# Mutating a minibinder against an Enterobacteriaceae immunoglobulin domain-containing protein

Target sequence: MDNALRLTTDLPDTKSVTSGSALSLTVVAAGGTTPYSYVWKKGGSAVSGQTTATFNKSNTAAGDAGDYVCEVTDASTPAGKVTSSTCTVTVA

Starting binder sequence: SRLERELRRLQRQYRQAYARLLRFNAQNANEDGGPGPPAVQRRFARLLAEAERLNDRIRDLIAEMEREARRSGLSPSSSSSNS

A model of the two together, with the target as the first chain:
Amino acid sequence: MDNALRLTTDLPDTKSVTSGSALSLTVVAAGGTTPYSYVWKKGGSAVSGQTTATFNKSNTAAGDAGDYVCEVTDASTPAGKVTSSTCTVTVA
Amino acid sequence: SRLERELRRLQRQYRQAYARLLRFNAQNANEDGGPGPPAVQRRFARLLAEAERLNDRIRDLIAEMEREARRSGLSPSSSSSNS
């Protein structure tokens, strides 16, 4: 059977971003059944507008600091799901 | 079987819920990548929660189907007195 859904690239434990710069976080999934879907969460709440393997936000501000995860879902039945490590983002 | 028909129904509902989620998010993405206004965030969360509930229902139904298959293979009547 197919390999289980997994992350081959996970998030770092921390990431520092200079205020005004872009925040970029990337995961890579493998296994399971394509296509994959991605939900980014900050502080446990889903962030609308980010649906790809890469979280991108330009012009970061202090309010963008926090704990980020990505949940990846595949096209299996039931859909498989994996959750990234938590990345703590700080803005300076 | 009834469980199999229900599984197909739930799969269709899940695919529909997932499609709504993707369409809504694509229609409401911000240029800078920031989250939308609170109302957009709440609706996104509801669409996500609905898709997740349906997937959980599918997982539970498959587990029930597996238990029924196991119960049939482990029928207690084979261990009960019939006299």

All structures and binding changes described here were predicted by computer, not measured.

## Tyrosine 18 to arginine, leucine 48 to phenylalanine

Tyr18, on the binder's first helix, hydrogen-bonded to and lay against the target's Ser37, while Leu48, on its second helix, rested on the target's Val39. Think of this pair as a predicted downgrade to binding.

Arg18 hydrogen-bonded to the target's Ser37 and Thr73, and Phe48 reached its Lys41 as well as Val39. The added contacts did not explain the loss.

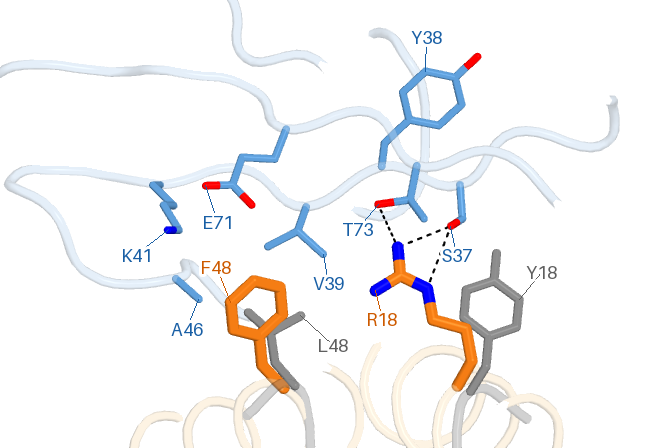
Tyrosine 18 to arginine and leucine 48 to phenylalanine near the target's Ser37, Val39, Lys41 and Thr73, with old side chains gray, new ones orange and target residues blue. Only one of the repeated predictions is pictured each time, with dashes for its possible hydrogen bonds; a bond that most other predictions lack is treated as absent in the text.

## Leucine 48 to valine, isoleucine 58 to alanine

On the second helix, Leu48 covered the target's Val39 and Ile58 its Pro78. In terms of predicted binding, the pair was a step backward from the running best.

Val48 still met the target's Val39 and added Ala46, but Ala58 hardly reached Pro78. Neighboring contacts with the target's Thr77 and Pro78 also lapsed, suggesting that this loop needed more nonpolar bulk against it.

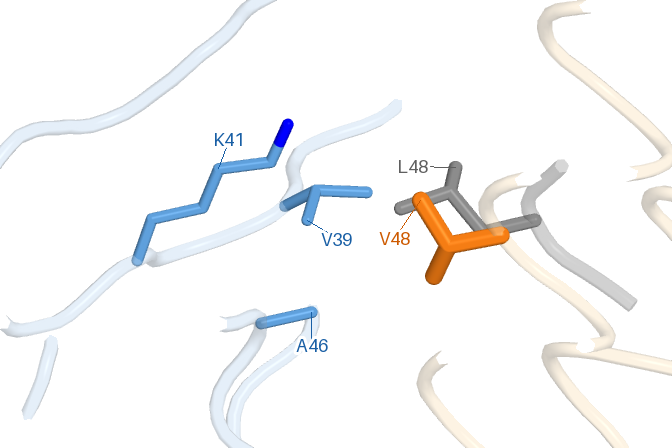
Leucine 48 to valine beside the target's Val39, Lys41 and Ala46.

## Glycine 34 to tyrosine, asparagine 55 to isoleucine

Gly34, in the binder's loop, grazed the target's Ser48 and Lys57. Asn55, on the second helix, contacted the target's Pro78 and hydrogen-bonded to its Ala79 backbone. Judged against the running best, these mutations conferred greatly diminished predicted binding.

No reliable complex emerged. Isoleucine cannot make a side-chain hydrogen bond and tyrosine restricts a loop more than glycine, so either could have been responsible.

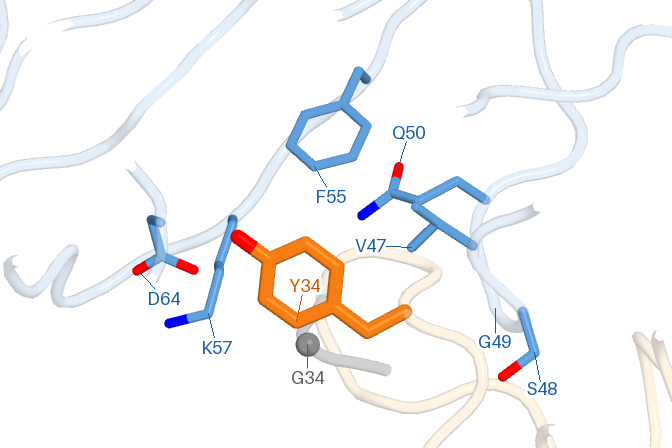
Glycine 34 to tyrosine, overlaid on the earlier pose near the target's Ser48 and Lys57.

## Phenylalanine 44 to arginine

Phe44, on the second helix, lay across the target's Ala46, Val47 and Ser48. Predicted binding with arginine there worsened sharply.

The variant could not be placed with confidence. A flexible, charged side chain was probably a poor substitute for a broad ring on this largely nonpolar patch.

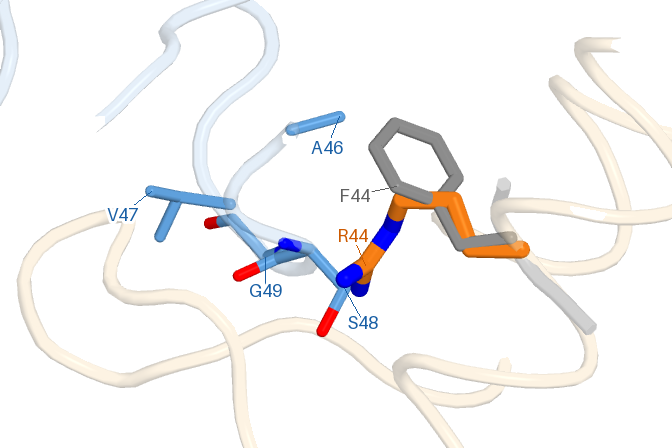
Phenylalanine 44 to arginine, overlaid on the earlier pose by the target's Ala46, Val47 and Ser48.

## Glutamine 11 to asparagine, tyrosine 14 to isoleucine

On the first helix, Gln11 hydrogen-bonded to the target's Thr77 and Tyr14 leaned on its Ala79. For this variant, the predicted affinity declined steeply.

Its position on the target was uncertain. Both replacements were shorter and may have fallen short of the target loop.

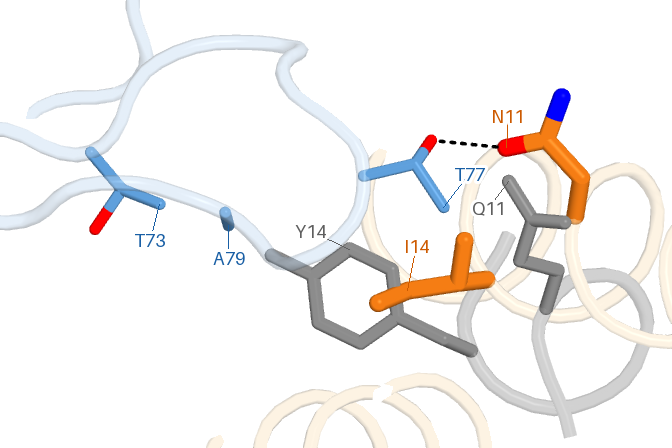
Glutamine 11 to asparagine and tyrosine 14 to isoleucine near the target's Thr77 and Ala79.

## Leucine 7 to valine, proline 35 to glutamate

Leu7, on the first helix, brushed the target's Thr77, and Pro35, in the loop, skimmed its Val47 and Ser48. If I had to sum up the prediction in a word, it would be better. Both mutations entered the running best.

Val7 made no lasting contact, whereas Glu35 formed a salt bridge with the target's Lys42 and lay against its Val47. The binder's Asn28 also gained a backbone hydrogen bond to the target's Ser48. The charge pair was the likeliest cause, though neither mutation was tried alone.

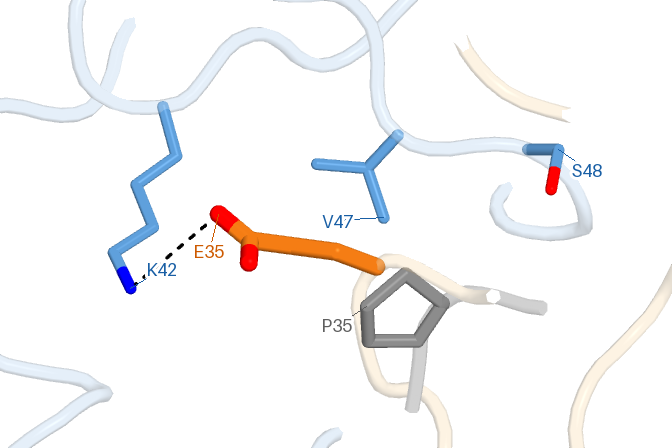
Proline 35 to glutamate with the target's Lys42, Val47 and Ser48.

## Tyrosine 14 to lysine, isoleucine 62 to valine

Tyr14 rested on the target's Ala79, and Ile62, on the second helix, on its Thr77. Think of these mutations as a major downgrade to predicted binding.

Lys14 made only glancing contacts, and Val62 shifted to the target's Pro78. Both variants lacking Tyr14 had fared badly, hinting that its ring mattered, but each carried a second mutation.

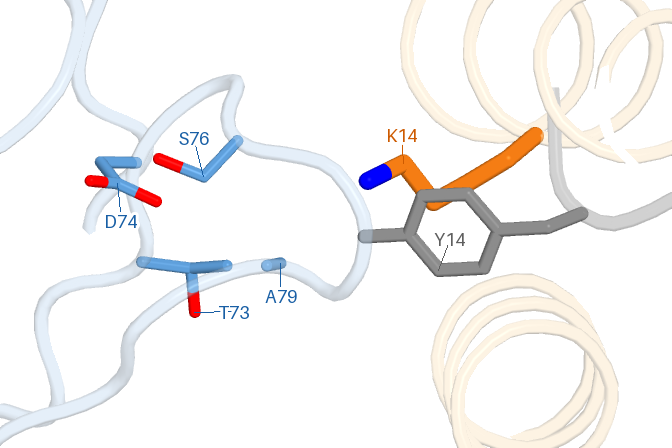
Tyrosine 14 to lysine near the target's Asp74, Ser76 and Ala79.

## Glycine 34 to arginine, leucine 48 to aspartate

Gly34 lightly touched the target's Val47, Ser48 and Lys57, and Leu48 covered its Val39. In terms of predicted binding, this was a long step backward from the running best.

Arg34 paired with the target's Asp64 but sat near its like-charged Lys57, and the binder's Asp32 and Gly33 lost their polar links to the target. Asp48 abandoned the target's Val39. A disturbed loop and a lost hydrophobic contact may both have contributed.

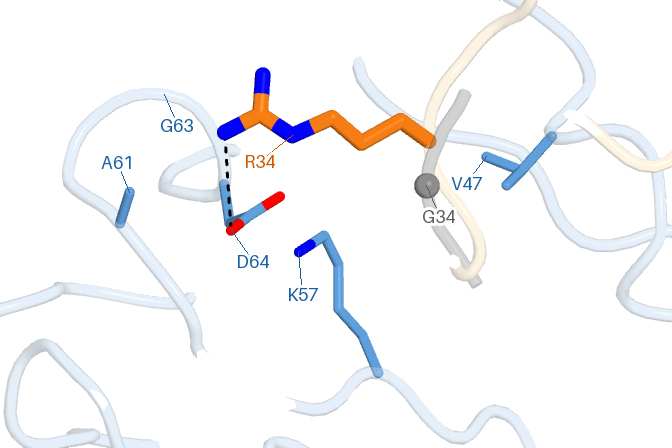
Glycine 34 to arginine near the target's Lys57 and Asp64.

## Arginine 59 to tryptophan

Arg59, on the second helix, lay against the target's Pro78. Judged against the running best, tryptophan conferred diminished predicted binding.

Trp59 kept that contact and hydrogen-bonded to the target's Ala79 backbone, but the binder's Gln11 lost its hydrogen bond to the target's Thr77. The rigid ring may have nudged the loop's fit against the helices.

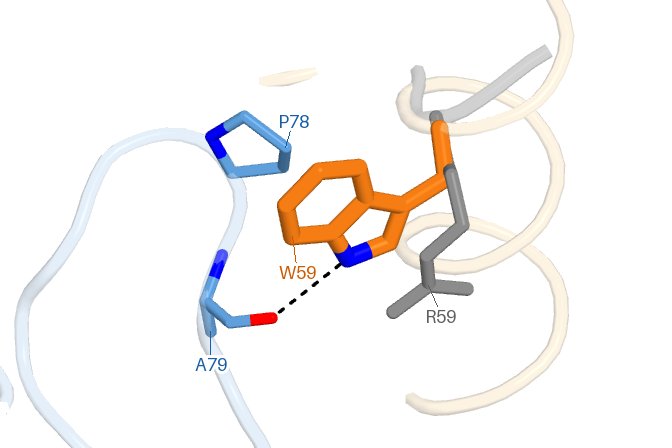
Arginine 59 to tryptophan beside the target's Pro78 and Ala79.

## Glutamate 31 to tyrosine, glutamate 35 to lysine

In the binder's loop, Glu31 just reached the target's Ser58, while Glu35 paired with its Lys42 and touched its Val47. Predicted binding with these mutations worsened greatly.

Neither new side chain made much contact, and backbone hydrogen bonds to the target's Ser48, Gln50 and Ser58 disappeared. Reversing the charge opposite Lys42 probably helped dislodge the loop.

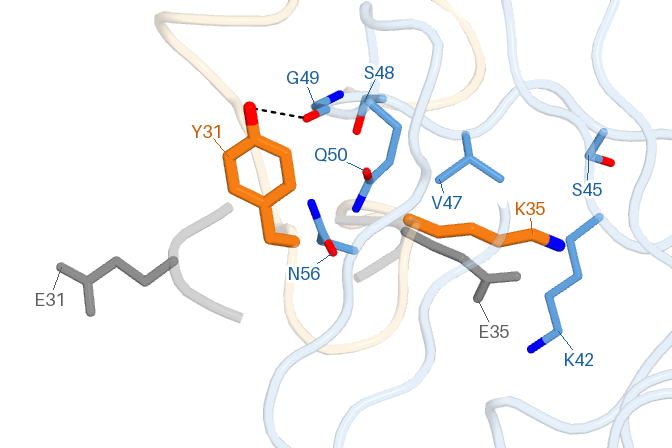
Glutamate 35 to lysine and glutamate 31 to tyrosine near the target's Lys42, Val47 and Gly49.

## Asparagine 25 to leucine, glutamate 35 to isoleucine

Asn25, on the first helix, hydrogen-bonded to the target's Gly49 backbone and touched its Thr51; Glu35 bridged to its Lys42. For this variant, the predicted affinity fell a long way.

No dependable pose was found. Nonpolar side chains could supply neither interaction, though the two losses could not be separated.

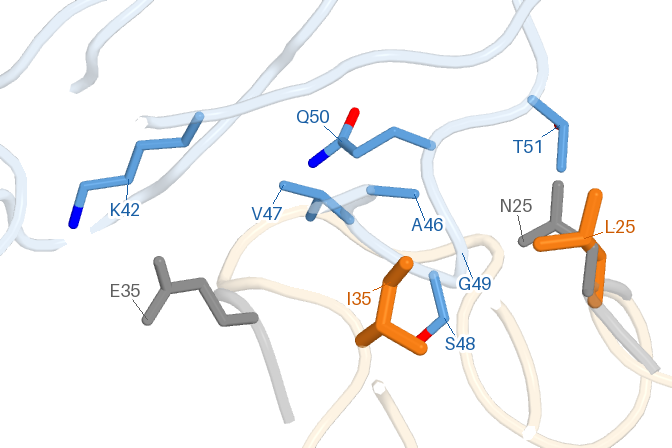
Asparagine 25 to leucine and glutamate 35 to isoleucine, overlaid on the earlier pose near the target's Lys42, Gly49 and Thr51.

## Asparagine 25 to lysine

Here Asn25, with its contacts to the target's Gly49 and Thr51, was mutated alone. Summed up briefly, predicted binding was much worse.

Again the complex was uncertain. Lysine can donate hydrogen bonds but is long and charged. Taken with the leucine variant, this suggested that the site suited a short, neutral amide.

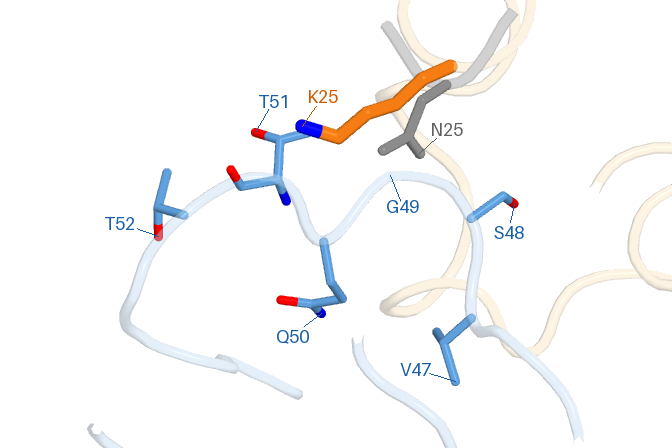
Asparagine 25 to lysine, overlaid on the earlier pose by the target's Gly49, Gln50 and Thr51.

## Asparagine 28 to glutamine

Asn28, at the end of the first helix, hydrogen-bonded through its backbone to the target's Ser48. Think of glutamine here as a predicted upgrade to binding. It joined the running best.

Gln28 lay against that serine instead, and the binder's Ala29 settled onto the target's Gly49. The extra methylene may have made a snugger fit, outweighing a lost salt bridge between the binder's Asp32 and the target's Lys57.

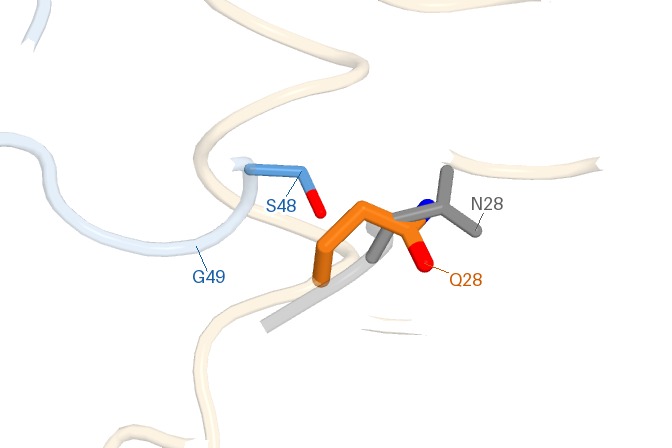
Asparagine 28 to glutamine beside the target's Ser48 and Gly49.

## Glycine 36 to proline, glutamine 41 to asparagine

Gly36, in the loop, grazed the target's Ser48, and Gln41, on the second helix, had no consistent contact. In terms of predicted binding, the pair was an improvement over the running best, and both were kept.

Pro36 rested on the target's Ser48, while Asn41 touched its Val47 and hydrogen-bonded to both the backbone and side chain of that serine. Proline may have stiffened the loop, and the shorter amide may have lined up better; neither was tested separately.

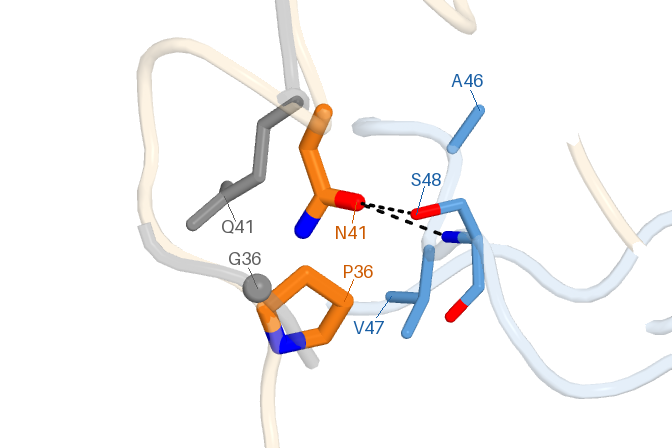
Glutamine 41 to asparagine and glycine 36 to proline around the target's Val47 and Ser48.

## Alanine 26 to leucine, phenylalanine 44 to valine

Ala26, on the first helix, brushed the target's Thr51, and Phe44 now spanned its Val39, Ala46, Val47 and Ser48. Judged against the running best, these mutations conferred much weaker predicted binding.

Leu26 made firmer contact with the target's Thr51, but Val44 lost both target valines, and hydrogen bonds to the target's Gly49, Gln50 and Ser58 went too. The missing ring seemed the likelier cause.

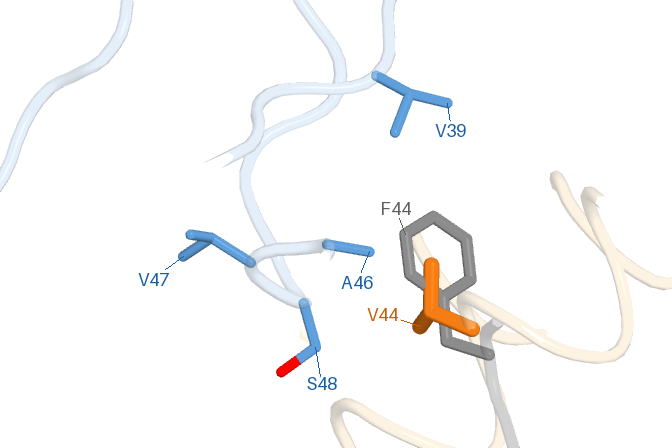
Phenylalanine 44 to valine by the target's Val39, Ala46, Val47 and Ser48.

## Phenylalanine 44 to leucine

This trial changed only Phe44, over the same patch from the target's Val39 to its Ser48. Predicted binding with leucine worsened.

Leu44 also missed the target's Val39 and Val47, and backbone hydrogen bonds to its Gly49 and Ser58 lapsed. Hydrophobicity alone was apparently not enough without the ring's breadth.

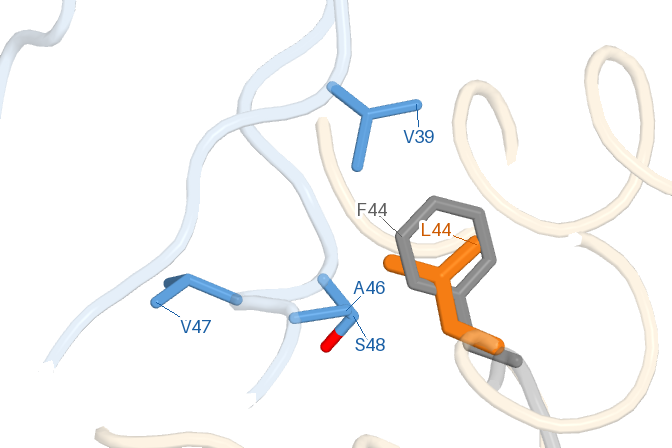
Phenylalanine 44 to leucine by the target's Val39, Ala46, Val47 and Ser48.

## Phenylalanine 24 to methionine, asparagine 41 to glutamate

Phe24, on the first helix, skimmed the target's Ser48, while Asn41 hydrogen-bonded to that serine and touched the target's Val47. For this variant, the predicted affinity declined.

Met24 made no persistent contact, and Glu41 kept the asparagine's contacts. However, the binder's Glu35 lost the target's Lys42, and its Asp32 lost the target's Ser58. Either mutation might have shifted the loop.

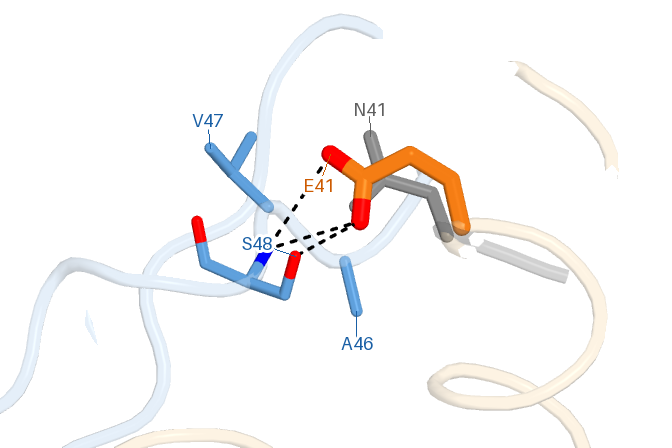
Asparagine 41 to glutamate beside the target's Val47 and Ser48.

## What the target favored

The best design carried leucine 7 to valine, asparagine 28 to glutamine, proline 35 to glutamate, glycine 36 to proline and glutamine 41 to asparagine. Its interface was confidently modelled, and it was predicted to bind far better than the start.

Final binder sequence: SRLEREVRRLQRQYRQAYARLLRFNAQQANEDGGEPPPAVNRRFARLLAEAERLNDRIRDLIAEMEREARRSGLSPSSSSSNS

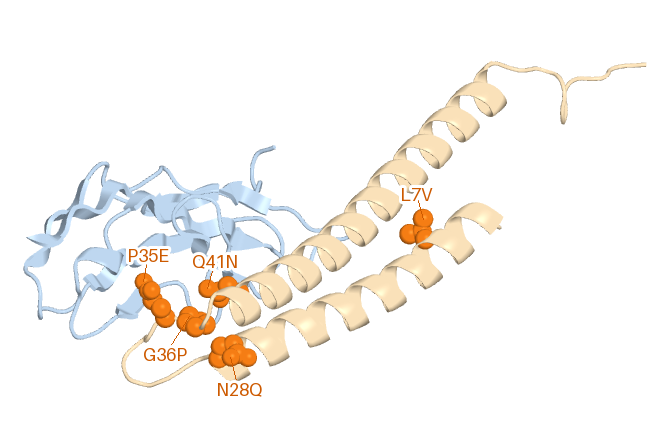
The final complex, with the target pale blue, the binder pale orange and side chains that differ from the start as orange spheres.

The predictions favored a close fit around the target's Ala46 to Thr51. On the binder, that meant an aromatic ring at 44, a short amide at 25 and glutamine at 28, each supported by single mutations. Paired mutations also favored Pro36 and Asn41 against the target's Ser48, an acid at 35 facing its Lys42, and leucine at 48 over its Val39.

At the target's Thr77 to Ala79 loop, they favored keeping the binder's Gln11 and Asn55 for hydrogen bonds and Tyr14, Ile58, Arg59 and Ile62 for packing, although only Arg59 was tested alone. Tyr18 was likewise best left against the target's Ser37.

The predictions argued against shrinking the nonpolar side chains that met the target, putting charge at binder positions 25, 44 or 48, or adding bulk at 34. New contacts alone were a poor guide, since several variants that gained one lost hydrogen bonds elsewhere and were predicted to bind less well.